Notebook: nanobody variants against lactoylglutathione lyase

Target, lactoylglutathione lyase from Micrococcales: MARMIFVNLPVSNLDVADAFYDGLGFTKIGPFSNDVASAWRIDENIWVMLLLPGFYSTFLREGDQPSTPSGTQQKLNALSADSREEVDAFVAAAATHGGRVYRPAVEEMPGMYGAAVKDPDGHVWEIMWMDPALAGGA
Starting binder, a nanobody, numbered like the target by simple position along the chain: QVQLQESGGGLVQAGGSLRLSCAASGTTLSIYNRGWYRQAPGKEREFVATISSYRKTYYADSVKGRFTISRDNAKNTVYLQMNSLKPEDTAVYYCAVLPGTIYPLNYWGQGTQVTVSS
Nothing here was measured: the structures were computed, and the effect of each sequence change was inferred from how a structure prediction model scored the interface.

1. The first variant put three swaps into the starting binder, which served as the first template: K56→G and Y58→F in CDR2, and Y103→R in CDR3. With these on board, the binder's engagement with the target was predicted to be severely impaired, so the template stayed as it was. In the template, K56 hydrogen-bonded to the backbone of target S57, Y58 lay against target V36, G54 and F55, and Y103 rested on target F32. The model could not place the variant with confidence, so its new contacts can't be read. One likely factor is that glycine has no side chain with which to replace the lysine's hydrogen bond.

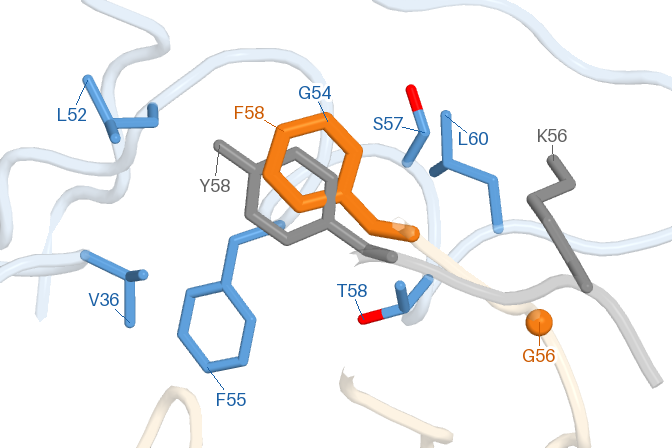
Close-up of K56→G and Y58→F, with the old side chains in gray, the new ones in orange and target residues including S57, G54 and F55 in blue. The close-ups each come from a single predicted structure, whose polar contacts are dashed; a bond that most other predictions lack is treated as absent in the text.

2. The next variant paired two CDR2 swaps, T50→I and Y54→D. The call was that predicted binding was up, and both swaps were carried into the template. T50 had touched target F55 and T58; I50 kept both and added F59. Y54 had lain against target R61, whereas D54 only grazed L60. N33 of the binder also gained a hydrogen bond to R61. The greasier isoleucine probably suited the aromatic neighbors F55 and F59, though the pair was never split.

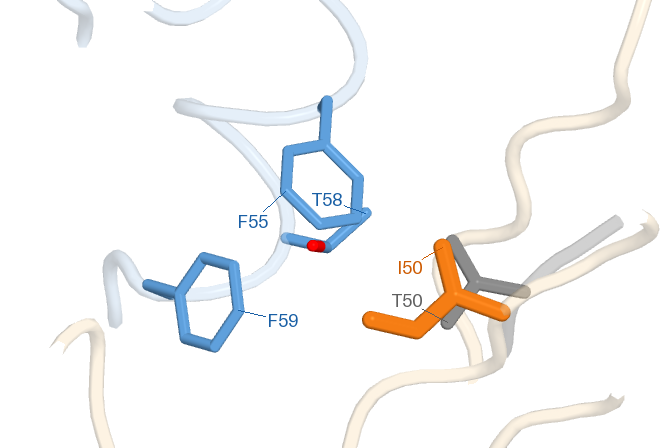
Close-up of T50→I with target F55, T58 and F59.

3. This variant carried N33→Y in CDR1 and S53→Q in CDR2. The effect on predicted binding, judged against the template, was a large reduction, and neither swap was kept. In the template, N33 hydrogen-bonded to target T58, including its backbone, and to R61, while lying against F59; S53 hydrogen-bonded to R61. No trustworthy placement came back for the variant. Tyrosine is much bulkier than asparagine, and may not have fitted so closely contacted a spot.

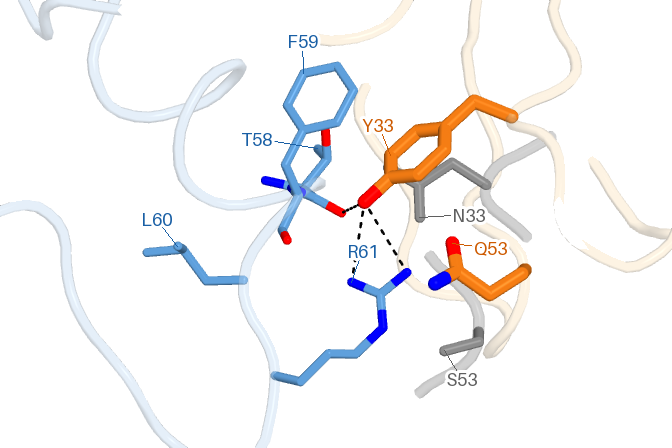
Close-up of N33→Y and S53→Q with target T58, F59, L60 and R61.

4. Here the swaps were T28→S in CDR1 and S53→G in CDR2. If the binder took on both, its engagement with the target was predicted to be enhanced, so both joined the template. Residue 28 had no steady contact with the target before or after. At 53, the serine's hydrogen bond to target R61 disappeared, leaving G53 just brushing that residue. The contacts don't explain the gain; glycine's small size may have relieved some crowding.

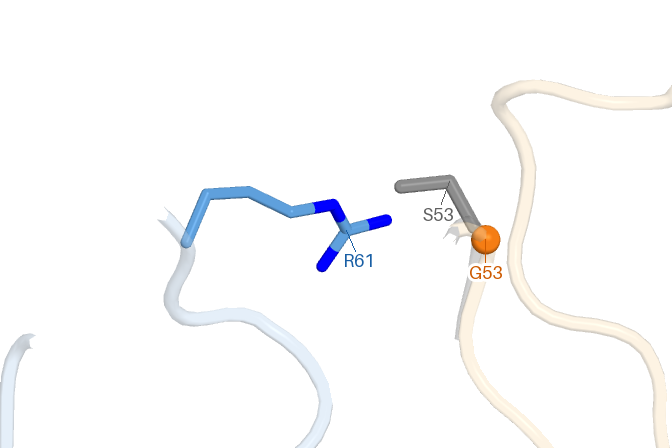
Close-up of S53→G with target R61.

5. This variant combined D54→N in CDR2 with I102→P in CDR3. The call was that predicted binding was down, and the template was left alone. D54 had by now settled against target R61; N54 made only slight contact with L60, R61 and E62. P102 kept I102's contact with target F6 and added M49. Elsewhere, N33 lost its hydrogen bond to R61, K56 lost one to the backbone of L60, and Y103 came away from F32. Asparagine lacks aspartate's negative charge, a plausible cost beside a positive arginine.

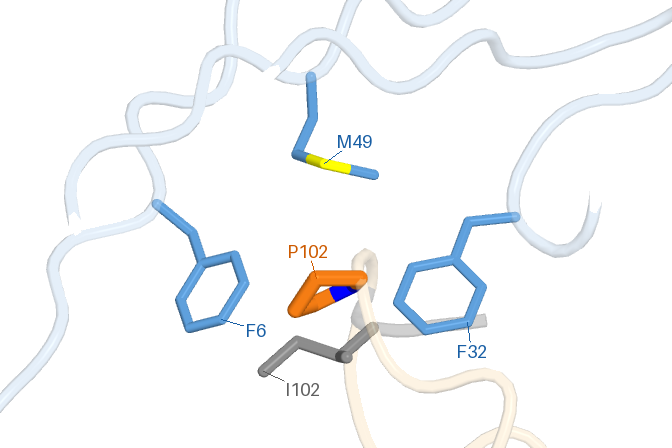
Close-up of I102→P with target F6, F32 and M49.

6. A single swap was made in CDR3, Y103→P. Its effect on predicted binding, judged against the template, was an improvement, and P103 was carried forward. Y103 had rested on target F32; P103 held that contact and reached M49 as well. Because nothing else changed, the gain belongs to this swap. A compact, rigid, nonpolar proline probably suits this greasy patch.

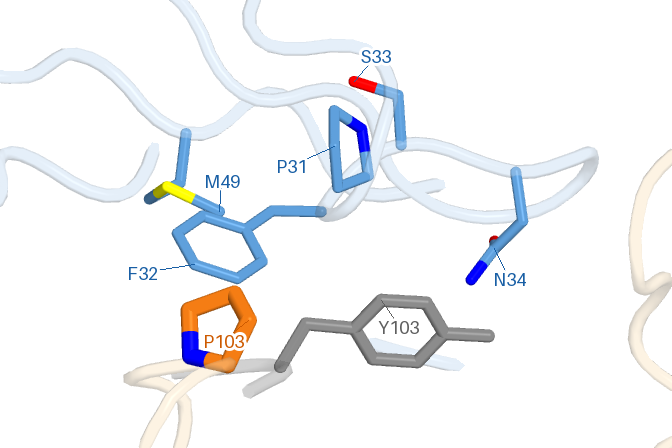
Close-up of Y103→P with target P31, F32, S33, N34 and M49.

7. Three swaps went in together: G53→N and Y58→I in CDR2, and P104→I in CDR3. With them, the binder's engagement with the target was predicted to be badly impaired, and none was kept. N53 brushed target R61 much as G53 had, and I104 stayed against F32 as P104 had. I58, however, kept G54 and lost F55. N33's hydrogen bond to R61 and the backbone hydrogen bond from F47 to D35 were also lost. Isoleucine has no aromatic ring to set against F55, which may be part of the cost.

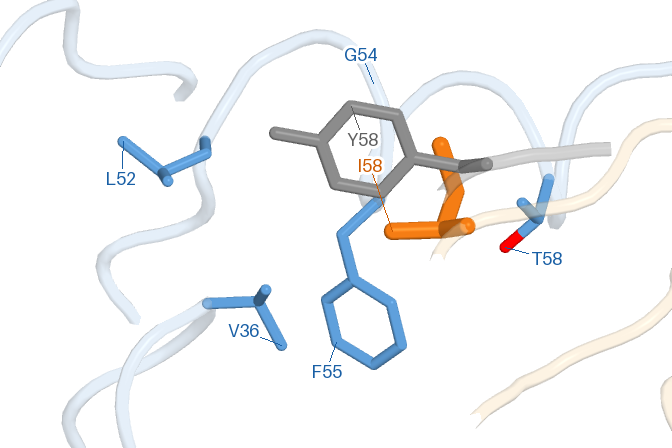
Close-up of Y58→I with target V36, L52, G54, F55 and T58.

8. This variant held I31→D in CDR1, with I50→T and G53→S in CDR2. The call was that predicted binding was down, so the template did not change. Position 31 lost its backbone hydrogen bond to target R61. S53 formed a hydrogen bond to that same arginine, but D54 no longer lay against it. T50 kept I50's contacts with F55 and T58. Threonine is less greasy than isoleucine, which may have weakened the hold on F55 even with the contact list unchanged.

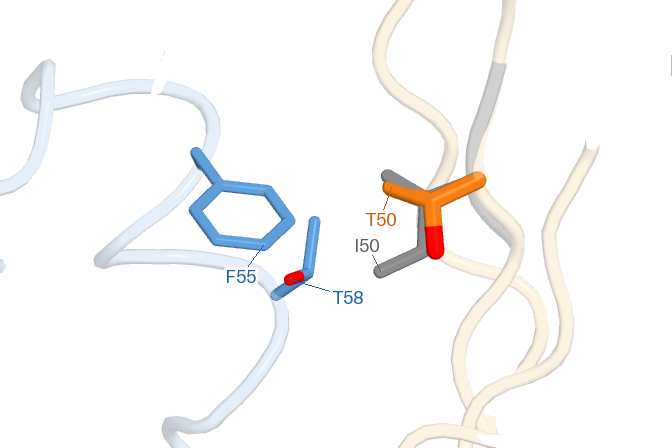
Close-up of I50→T with target F55 and T58.

9. The swaps were Y58→D in CDR2 and I102→P in CDR3. Judged against the template, their effect on predicted binding was a reduction, and both were dropped. D58 still lay against target G54 and F55 and gained a hydrogen bond to the backbone of F55. P102 left F6 for M49, L51 and F59, with a backbone hydrogen bond to N8. Against that, F47 lost its backbone hydrogen bond to D35, and L98 lost F55. A charged aspartate is probably a poor stand-in for an aromatic ring beside F55.

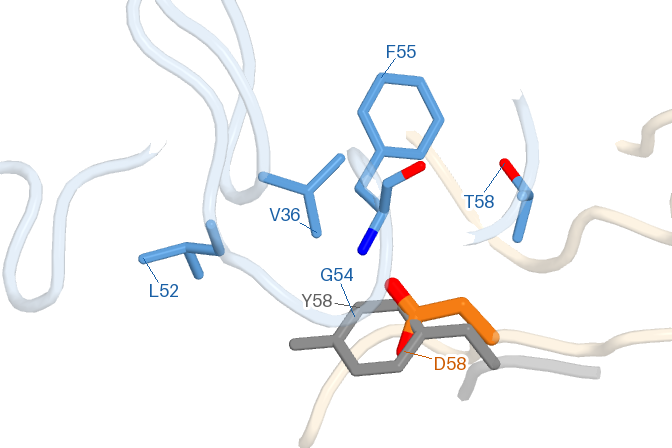
Close-up of Y58→D with target V36, L52, G54, F55 and T58.

10. Two CDR2 swaps were paired, K56→H and Y58→L. Taking them on was predicted to impair the binder's engagement with the target severely, and the template stood. K56 had hydrogen-bonded to the backbone of target S57 and L60; H56 lost both bonds and sat against T58 instead. L58 kept Y58's contacts with G54 and F55, while F47 lost its own contact with F55. Histidine is shorter than lysine, and probably could not make the same bonds.

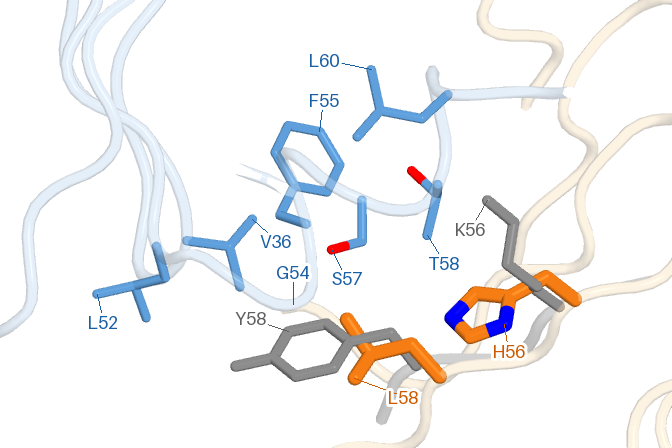
Close-up of K56→H and Y58→L with target V36, L52, G54, F55, S57, T58 and L60.

11. This variant carried N33→F in CDR1 and G100→A in CDR3. The call was that predicted binding was sharply down, and neither swap was adopted. N33 had been hydrogen-bonded to target T58 and R61 and lay against F59, while G100 had only a slight contact with F59. The variant could not be placed confidently. Phenylalanine cannot form side-chain hydrogen bonds like asparagine's, the likeliest source of trouble.

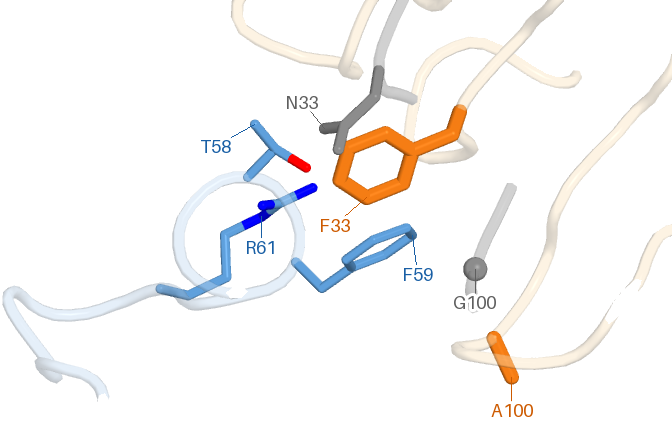
Close-up of N33→F and G100→A with target T58, F59 and R61.

12. One CDR2 swap was made, D54→M. Its effect on predicted binding, judged against the template, was a large reduction, and D54 was retained. That aspartate had lain against target R61, and the model gave no reliable position for its replacement. With nothing else altered, the loss is down to this swap. Methionine carries no negative charge to offer the arginine, which probably matters here.

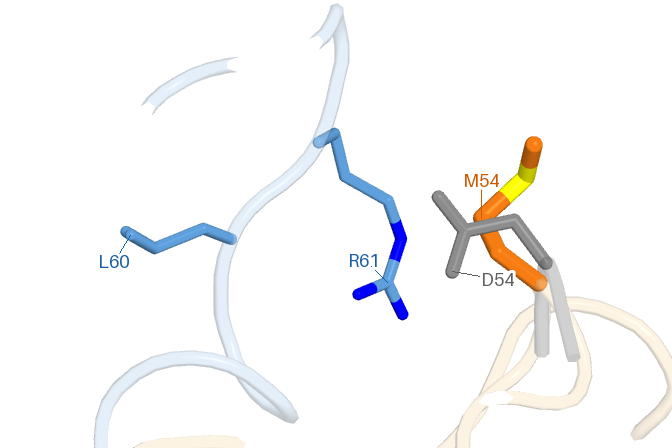
Close-up of D54→M with target L60 and R61.

13. Three swaps came together: I31→D in CDR1, and I102→P and L105→F in CDR3. With them, the binder's engagement with the target was predicted to be enhanced, and all three entered the template. D31 kept the backbone hydrogen bond to target R61, and P102 kept I102's contact with F6. F105 was new to the interface, meeting F6 where L105 had touched nothing steadily. F47 lost its backbone hydrogen bond to D35, and L98 lost F55. The larger, aromatic side chain at 105 may have helped by reaching F6, but the three swaps were not separated.

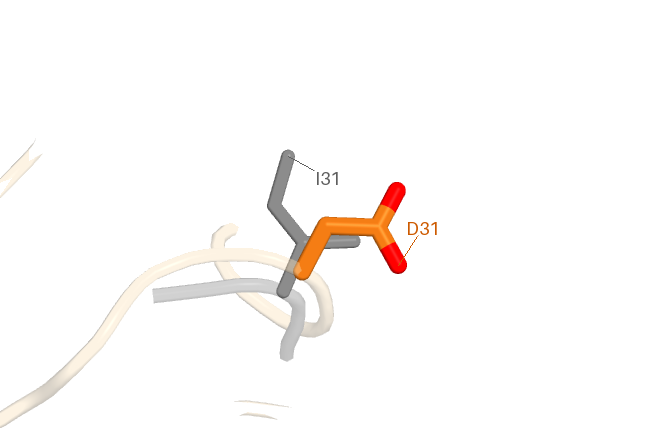
Close-up of I31→D, where no target residue is close enough to be drawn.

14. The swaps were I50→L and G53→F, both in CDR2. The call was that predicted binding was sharply down, and the template was unchanged. L50 kept I50's contacts with target F55 and T58, and F53 lay squarely against R61. In exchange, N33 lost hydrogen bonds to T58 and R61, and D54 lost R61. A bulky phenylalanine in place of glycine may have crowded those neighbors away from the arginine.

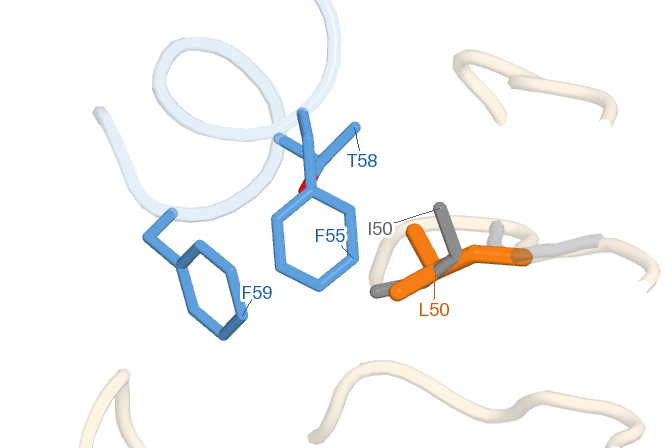
Close-up of I50→L with target F55, T58 and F59.

15. This variant combined I50→T in CDR2 with P102→I in CDR3. Judged against the template, the effect on predicted binding was a reduction, so I50 and P102 remained. Both new residues kept the old contacts, T50 with target F55 and T58, I102 with F6. F105 lost F6, while L98 gained F55. Threonine's more polar side chain may be less at home beside F55, but the contacts leave the result only partly explained.

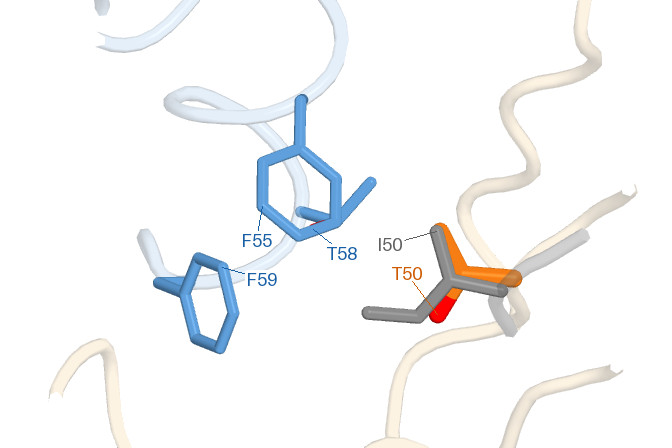
Close-up of I50→T with target F55, T58 and F59.

16. Two CDR3 swaps were tried, L98→M and P103→L. Taking them on was predicted to impair the binder's engagement with the target severely, and neither was kept. M98 stayed against target F59, but L103 moved from F32 and M49 to F6. D54 lost R61, Y58 lost V36, and T101 lost its hydrogen bond to N8, despite new backbone hydrogen bonds from F47 to D35 and from P102 to N8. Leucine is more flexible than proline, which may have let position 103 drift.

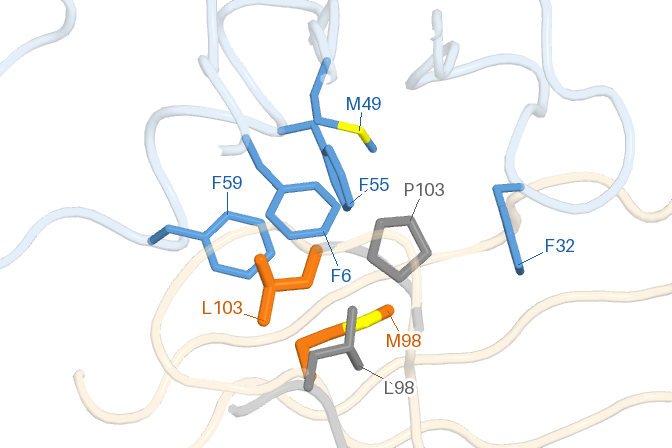
Close-up of L98→M and P103→L with target F6, F32, M49, F55 and F59.

17. This variant carried G53→S in CDR2 and L98→F in CDR3. The call was that predicted binding was sharply down, and the template held. S53 gained a hydrogen bond to target R61, and F98 stayed against F59. Yet D54 lost R61, Y58 lost V36, and T101 lost its hydrogen bond to N8. Phenylalanine is bulkier than leucine, and may have disturbed the surrounding contacts.

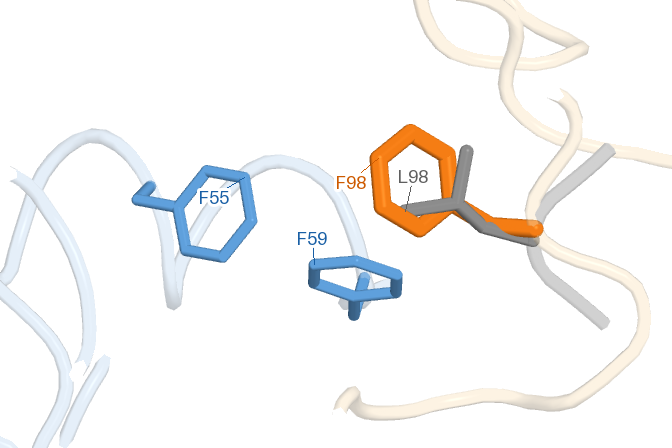
Close-up of L98→F with target F55 and F59.

The template as it stood after variant 13 was the overall best, with a large predicted gain over the starting binder.
Best design: QVQLQESGGGLVQAGGSLRLSCAASGTSLSDYNRGWYRQAPGKEREFVAIISGDRKTYYADSVKGRFTISRDNAKNTVYLQMNSLKPEDTAVYYCAVLPGTPPPFNYWGQGTQVTVSS

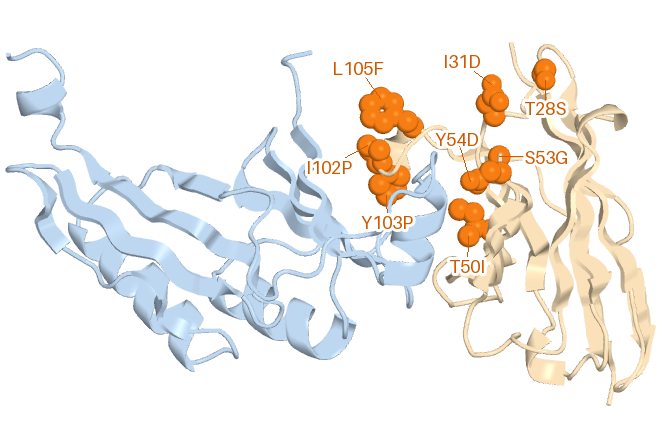
The whole final complex, with the target in pale blue, the binder in pale orange and the side chains that differ from the start as orange spheres.

What the predictions favor against this target

Around target R61, they favor a negative charge at binder position 54: D54→M failed alone, and D54→N fell in company. N33, a small polar residue able to hydrogen-bond to T58 and R61, looks worth keeping; tyrosine and phenylalanine both did badly there, though each came with another swap. Position 53 seems to want glycine. Larger residues did poorly, even serines that regained a bond to R61, but always alongside other changes.

Around target F55, isoleucine at 50 and tyrosine at 58 are favored. Threonine and leucine at 50, and phenylalanine, isoleucine, aspartate and leucine at 58, all sat in weaker variants, none tested alone. K56 appears useful for its hydrogen bonds to the backbone of S57 and L60; glycine and histidine were its poorer substitutes, again in mixed variants.

Along CDR3, proline at 103 is the clearest preference, lying against F32 and M49. L98 and P104 are best left alone on present evidence. P102 and F105 meet F6 in the best design, yet P102 also appeared in two weaker variants, so its value may depend on its partners; D31 carries the same doubt. The things to avoid are bulk at 33 and 53, loss of charge at 54, and trading a well-placed contact for a new hydrogen bond elsewhere, which often failed to pay in these predictions.